Client: The target is an SCO family protein from Actinomycetes, possibly a single domain of it, and the binder is a nanobody.

Target sequence: MSPVRALAATCAAALLLAGCGSGGASSAPAPAPSAEAFHGVEPDPVPERPAFVLRTTSGERYDFQAETRGRPTLLYFGYTNCPDECPTAMADISAALRSTPADLRDQVQVVFVTTDPDRDTPQILREWLDKFSTDYVGLVGTQAEVDLAQRNTGLTPAKKGGDVPTLPGRPNEHVHKPGTAPHTHDRPLGYGVGHANVIFAFDTRDRLPVLYPGGVRPADIAADLPLLAQGDAP

Starting nanobody: QVQLVESGGGLVQAGGSLRLSCAASGIRLRYYDMAWYRQDPGKQRALVARIGRDGSTDYDDSVKGRFTISRDNAKNTVHLQMNSLKPEDTAVYYCNAYFGIYGLDYWGQGTQVTVSS

Co-folded model of the target and the binder:
């Protein structure tokens, strides 16, 4: 049998917890920048210190791998008749080393290999390097020996009268008109030598953790020298 | 780990504009040759625009005067400003970073651009 009315007046307090879906977390976070260990280009996989044999400007046999083993080493391939890129790279190395404490600076080997052995006699190369430092090692050899040194370091060998891009471009992606020759730059001293404009930096574990293309800042090289001397890699 | 992340794609009417952005992590863009490629269904990727480390630029003939590639090395980004868009510009656009020594070649996952008539 029905009915009797019951008073129901209860509890509105639970409704004010506006768990009304605050959809608060809809904004995507900005991507965090990833830290790199070095201030250059880091090869992957990390190459090892290359093997090649050349001669110093004093005529001594120089086995690059044996002479530089276990030492932080900066290697550059260039030539003394280079109008801009080679002297700029050597000046950047020198500036980085001058800003570095002597204990660290004195551990670093600097090795320059000529890409133009026909013009870069031992005397010409030594006099040119002395403008930067008397401690820098200058290496000469036959064209075949210098070409092998470049190949063993991972470069395409430099070519007399070739293009002067600082680095190899992607093959077969030309946008210029058909029949246009690769660019060659006029040279004050007869001919240019196309070569990669890059500094190779080796650590104490005989690895190549970083390389510095043209446009590197001396401060970036200097910041990496402690890591190169400790044998740290990313 | 190297990542290239594209953004700024979407649907736009013909004659409109889009700005594609590519943010890099794990590399310093200033050392790389940067490019935008496009891919049509069933076709190989094709170069759209390229910007060298020295700031030099090259464009496919079909986009000259309409598209502008730029780089911001301080922000580690590259951009493609796409003006006067046509239905033929509809494709997936990819960011690319290239360094010739040791063949370092990095790609983004792509961003869809759709141009309606």
């Amino acid at each position: 049998m029905s009915p009797v009315r019951a008073l129901a007046a209860t509890c509105a307090a639970a409704l004010l917890l506006a768990g009304c879906g605050s959809g608060g977390a809809s904004s995507a976070p900005a991507p965090a920048p990833s830290a790199e260990a070095f201030h250059g280009v880091e090869p992957d996989p990390v190459p090892e210190r290359p093997a090649f044999v050349l001669r110093t400007t004093s005529g001594e046999r120089y086995d690059f791998q044996a002479e530089t083993r276990g030492r932080p080493t900066l290697l550059y391939f260039g030539y003394t008749n280079c109008p801009d890129e080679c002297p700029t790279a050597m000046a950047d190395i020198s500036a980085a080393l001058r800003s570095t404490p002597a204990d660290l600076r004195d551990q670093v080997q600097v090795v320059f290999v000529t890409t133009d052995p026909d013009r870069d006699t031992p005397q010409i190369l030594r006099e040119w390097l002395d403008k930067f430092s008397t401690d820098y090692v200058g290496l000469v050899g036959t064209q075949a020996e210098v070409d092998l040194a470049q190949r063993n370091t991972g470069l395409t060998p430099a070519k007399k009268g070739g293009d002067v891009p600082t680095l190899p471009g992607r093959p077969n992606e030309h946008v210029h008109k058909p029949g246009t020759a690769p660019h060659t730059h006029d040279r004050p001293l007869g001919y240019g030598v196309g070569h990669a404009n890059v500094i190779f930096a080796f650590d104490t574990r005989d690895r190549l953790p970083v390389l510095y293309p043209g446009g590197v800042r001396p401060a970036d090289i200097a910041a990496d020298l402690p890591l190169l001397a400790q044998g740290d890699a990313p | 780990q190297v990542q290239l992340v594209e953004s700024g794609g979407g649907l736009v009417q013909a004659g409109g504009s889009l700005r594609l952005s590519c943010a890099a992590s794990g590399i310093r863009l200033r050392y790389y040759d940067m490019a935008w490629y496009r891919q049509d269904p069933g076709k190989q990727r094709a170069l759209v625009a390229r910007i060298g480390r020295d700031g030099s630029t090259d464009y496919d003939d079909s986009v000259k005067g309409r598209f502008t590639i730029s780089r911001d090395n301080a922000k580690n980004t590259v951009h493609l400003q796409m003006n006067s868009l046509k239905p033929e510009d509809t494709a997936v656009y990819y960011c690319n970073a290239y360094f010739g020594i040791y063949g370092l070649d990095y790609w983004g996952q792509g961003t869809q651009v759709t141009v309606s008539s």

Where is the site?

Consultant: It is mostly loops. The nanobody's CDR3 covers a hydrophobic patch including target V41, P43, L211 and P213, with CDR1 alongside near target H39. A loop bearing target R170 and E173 meets the nanobody's flank. Numbering runs sequentially along each chain, without an antibody scheme. Every structure and every effect on binding here is computed rather than measured.

Client: The starting design is our first reference, the best so far. True or false: the replacement Y102L in CDR3 changes predicted binding very little.

Consultant: False; predicted binding deteriorates sharply. Binder Y102 lies against target P43, P47, G154, L208 and L211 and hydrogen-bonds to the backbone of T153. Leucine retains only P43 and L211, and the pose shifts. It is hydrophobic but probably too short to fill this pocket as a ring does. Y102 stays.

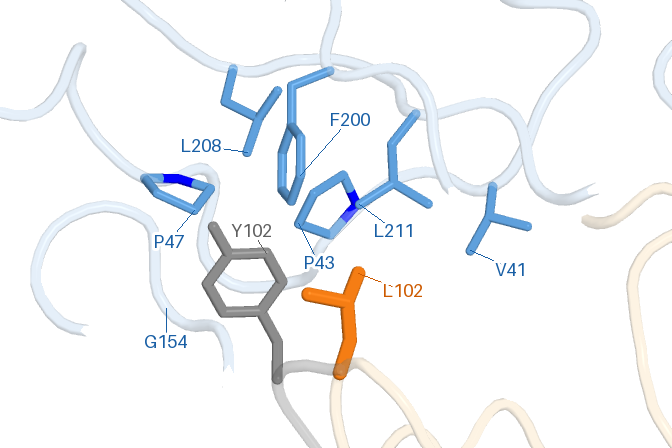
Y102L near target P43, P47, L208 and L211, with the old side chain gray, the new one orange and target residues blue. Here and below, any dashes link polar atoms that lie close in one sampled model; a bond that most other predictions lack is treated as absent in the text.

Client: Tell me plainly whether Y98L, also in CDR3, helps or harms.

Consultant: It harms predicted binding badly. Binder Y98 rests on target G169 and R170, whereas leucine meets R170 and E173. The nanobody moves, and its I101 loses target L155. The flat tyrosine ring may help position CDR3 in a way a branched chain cannot, so the reference stands.

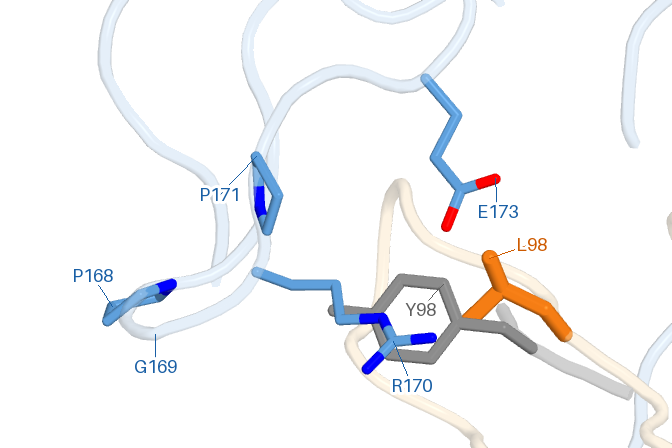
Y98L beside target G169, R170 and E173.

Client: Does G26H/Y31F in CDR1 give the target a stronger partner than the reference?

Consultant: No, a weaker one is predicted. Binder Y31 touches target G40, V41 and P213 and hydrogen-bonds to the backbone of H39. In a shifted pose, phenylalanine touches H39, G40 and P213 without that bond. Binder position 26 only grazes the target as either glycine or histidine. The missing hydroxyl is a plausible cause, but this trial cannot separate the replacements, and neither is kept.

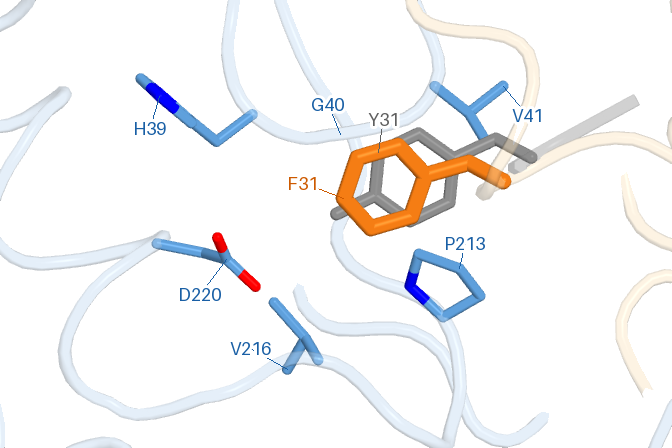
Y31F among target H39, G40, V41 and P213.

Client: Does Y98L/L104F in CDR3 make the binder stick better?

Consultant: No, it makes predicted binding far worse. In the reference, binder Y98 meets target G169 and R170, and binder L104 meets target P43. The variant cannot be placed reliably, so its contacts are unknown. Y98L was already very damaging alone; L104F fails to rescue it, but its own effect is unclear. Both are dropped.

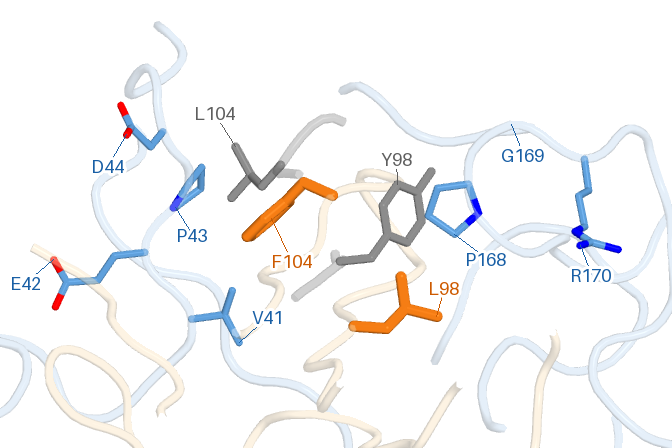
Y98L/L104F with target P43, D44, G169 and R170.

Client: After G26P/R53H, in CDR1 and CDR2, does the binder attach better than before?

Consultant: Yes, it is predicted to attach better. Where binder G26 only brushed target S34, P26 forms a backbone-to-backbone hydrogen bond with it, and binder V5, A23 and S25 now lie against target P31. Binder H53 keeps the arginine's contact with target L167 and its hydrogen bond to the G214 backbone, while adding P213. Proline may steady the start of CDR1, and a compact ring may suit the nonpolar surface facing position 53, though neither can be credited alone. This becomes the reference.

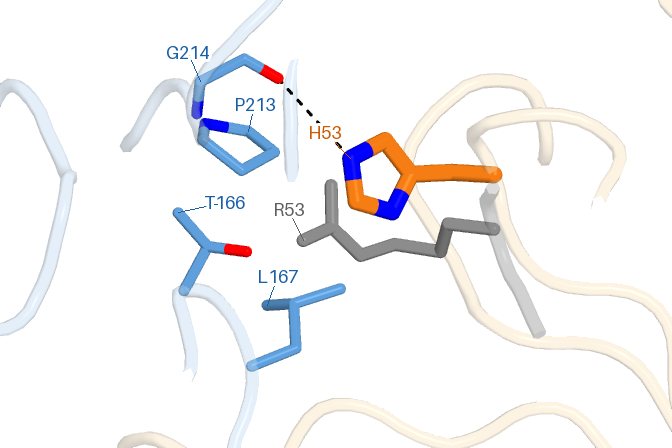
R53H near target L167, P213 and G214.

Client: Is binding gained or reduced with R30Y in CDR1?

Consultant: Reduced, by prediction. Binder R30 lies against target R217, so removing a like charge might look attractive. Tyrosine still touches R217, but binder H53 loses target P213 and binder L104 loses target D44. Those losses may outweigh any relief from repulsion. R30 stays.

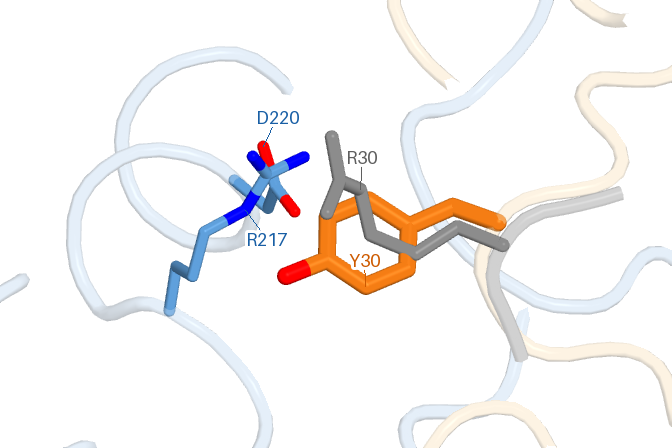
R30Y beside target R217 and D220.

Client: True or false: compared with the reference, F99L in CDR3 changes binding very little.

Consultant: False; modelled binding deteriorates greatly. Binder F99 spans target V41, L211 and P213, while leucine reaches only V41. The pose changes, and the framework loses its hold on target P31. The broad ring seems necessary to bridge this hydrophobic patch, so F99 is retained.

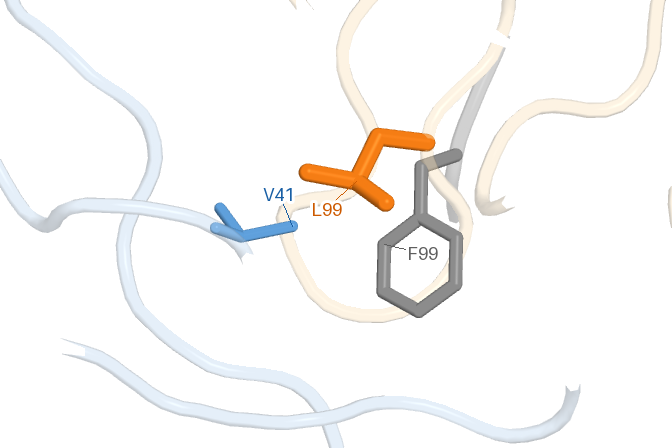
F99L near target V41, with the old binder laid onto the new pose.

Client: Tell me plainly whether Y98H helps or harms.

Consultant: It harms predicted binding. Tyrosine lies along target G169 and R170, but histidine only skims R170. Binder Y37 also loses its hydrogen bonds to target R170 and E173, and binder I101 leaves target L155. A smaller, more polar ring apparently cannot stand in for tyrosine, and the reference is unchanged.

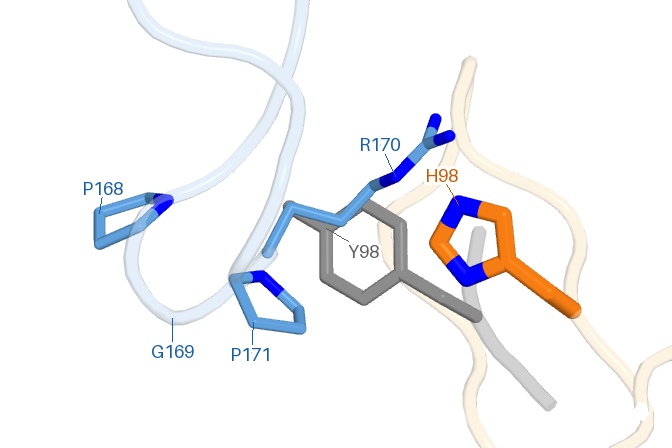
Y98H beside target P168, G169, R170 and P171.

Client: Does R50S/S56N in CDR2 give the target a stronger partner?

Consultant: No, a roughly equivalent one is predicted. Serine gives up the salt bridge from binder R50 to target E173, and position 56 has no lasting contact before or after. Binder Y37 loses its hydrogen bonds here too. These polar links seem dispensable, perhaps because water replaces them readily. The pair is not carried forward.

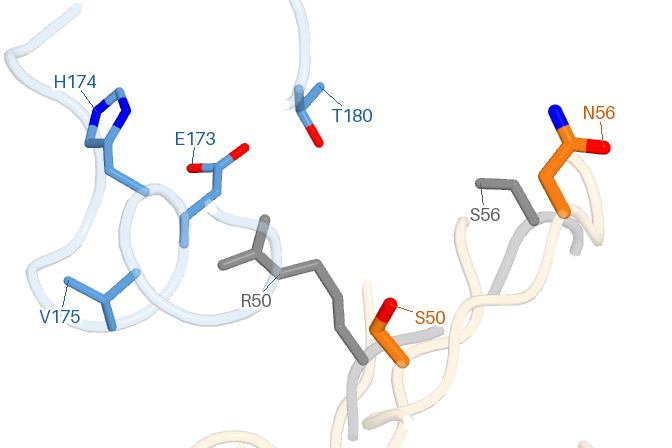
R50S/S56N near target E173, H174 and V175.

Client: Does Y98T make the binder stick better?

Consultant: No, it makes predicted binding worse. Threonine loses the tyrosine's contacts with target G169 and R170 and finds no steady substitute. The nanobody shifts, and its H53 leaves target P213. Leucine, histidine and threonine all fall short, which suggests that the large ring helps seat CDR3.

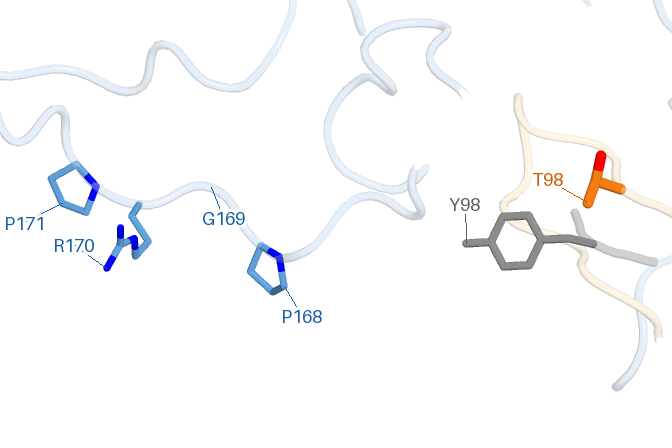
Y98T beside target P168, G169, R170 and P171.

Client: After D33N in CDR1, does the binder attach better than before?

Consultant: Yes, it is expected to attach better, although the contacts do not explain why. Binder D33 only grazes target L167, and asparagine has no persistent contact. Binder Y37 even loses its bonds to target R170 and E173, and binder Y98 loses target G169, so those losses alone are unlikely to explain the results at position 98. Removing a charge while keeping the shape might lower the cost of shedding water near the interface. D33N joins G26P/R53H in the reference.

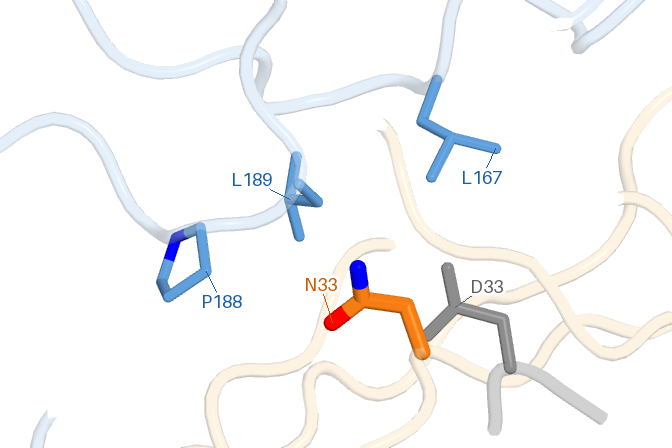
D33N near target L167, P188 and L189.

Client: Is binding gained or reduced with Y106R in CDR3?

Consultant: Predicted binding is reduced. Binder Y106 hardly reaches target E42 and D44, whereas arginine hydrogen-bonds to the E42 backbone and forms a salt bridge with D44. However, the pose moves: binder Y31, I101 and L104 lose target G40, V198 and D44, respectively. The new charge pair probably does not repay the disturbed packing, so Y106 stays.

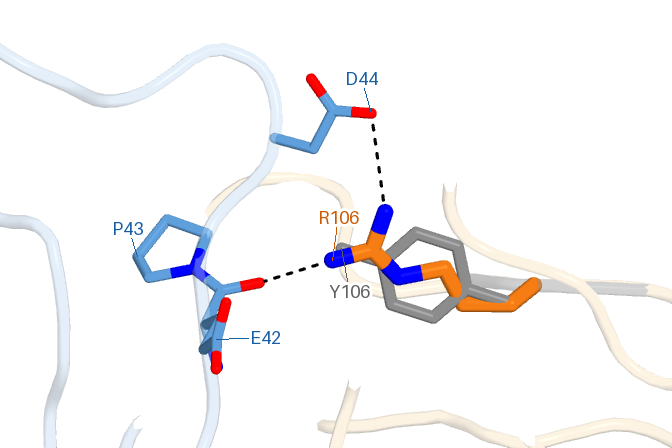
Y106R near target E42, P43 and D44, with the old binder laid onto the new pose.

Client: True or false: Y31H in CDR1 changes binding very little.

Consultant: False; computed binding deteriorates severely. In the current reference, binder Y31 touches target H39, G40, P213, V216 and D220, and hydrogen-bonds to D220 and the R217 backbone. Histidine keeps G40, P213 and V216 in an altered pose but loses the hydrogen bonds. It probably lacks the reach of a hydroxyl at the tip of a larger ring. Y31 is retained.

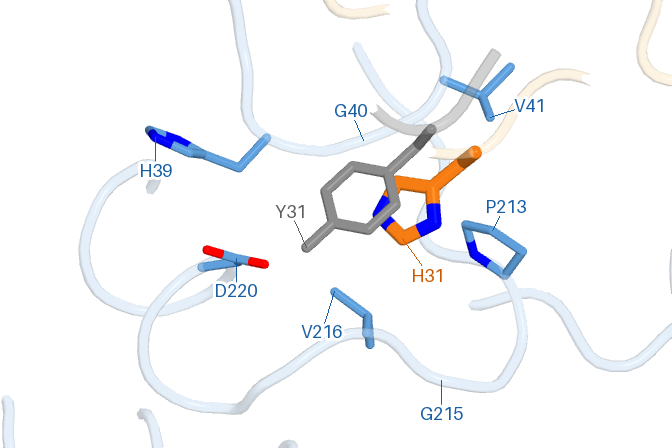
Y31H among target H39, G40, P213, V216 and D220.

Client: Tell me plainly whether D105P in CDR3 helps or harms.

Consultant: It harms predicted binding greatly. Neither the reference's aspartate nor the proline holds a steady target contact. Yet the pose shifts, and binder I101 moves from target L155 and V198 to F200 and L211. Proline restricts the backbone and removes its amide hydrogen, so it may distort the loop that presents the hydrophobic side chains. D105 stays.

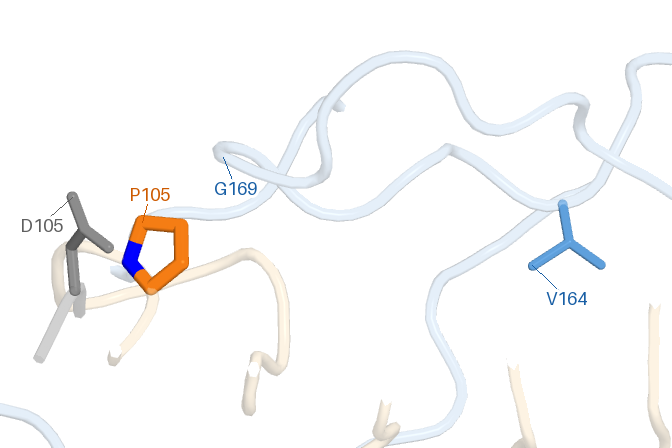
D105P with target V164 and G169.

Client: Does Y102F give the target a stronger partner than the reference?

Consultant: No, an about equivalent one is predicted. Despite a shift in pose, phenylalanine keeps the tyrosine's contacts with target P43, P47, G154, F200, L208 and L211, losing just the hydrogen bond to the T153 backbone. Set beside Y102L, this suggests that the ring matters much more than the hydroxyl, though new contacts from binder Y98 and D105 to target R170 may compensate. The reference keeps Y102.

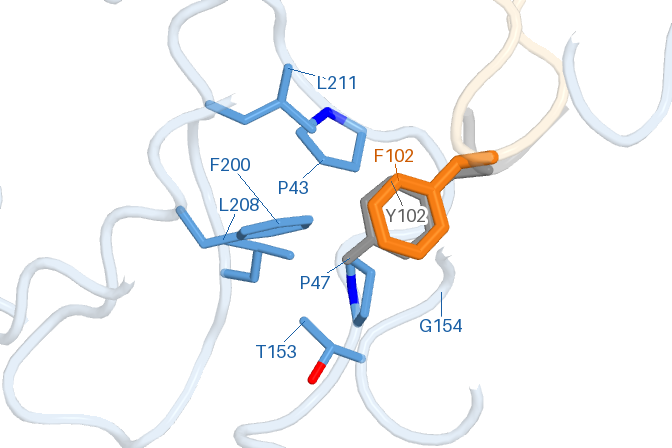
Y102F among target P43, P47, T153, F200, L208 and L211.

Client: Which design is best overall?

Consultant: The one carrying G26P/D33N/R53H, which is predicted to bind far better than the start.

Final nanobody: QVQLVESGGGLVQAGGSLRLSCAASPIRLRYYNMAWYRQDPGKQRALVARIGHDGSTDYDDSVKGRFTISRDNAKNTVHLQMNSLKPEDTAVYYCNAYFGIYGLDYWGQGTQVTVSS

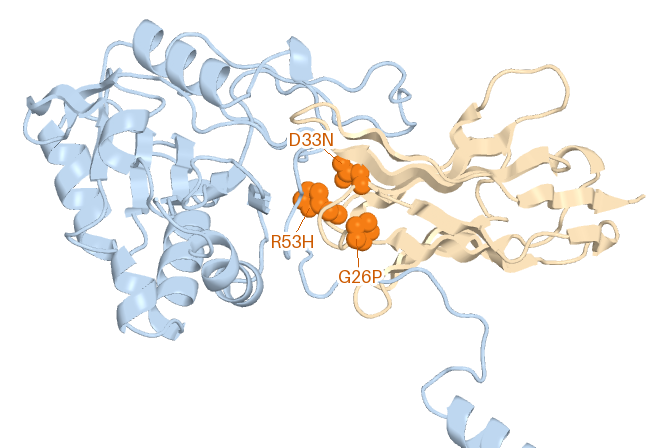
The whole final complex, with the target pale blue, the binder pale orange and side chains that differ from the start as orange spheres.

Client: What does this target want from a binder?

Consultant: The predictions favor aromatic rings on its hydrophobic patch: binder F99 across target V41, L211 and P213, and tyrosine or phenylalanine at binder 102 in the pocket around target P43, P47 and L208. Binder I101 and L104 add nonpolar contacts alongside. Tyrosine is favored at binder 31, where it reaches target D220 and the R217 backbone, and at 98, where its role may be structural because it has no steady contact in the final complex.

Around that core, the predictions favor neutral N33 and the pairing of P26 with H53, with the framework lying along target P31 to P33. They disfavor smaller side chains at binder 31, 98, 99 and 102, and proline at 105. They also argue against trading packing for better charge pairing, as R30Y and Y106R appear to do.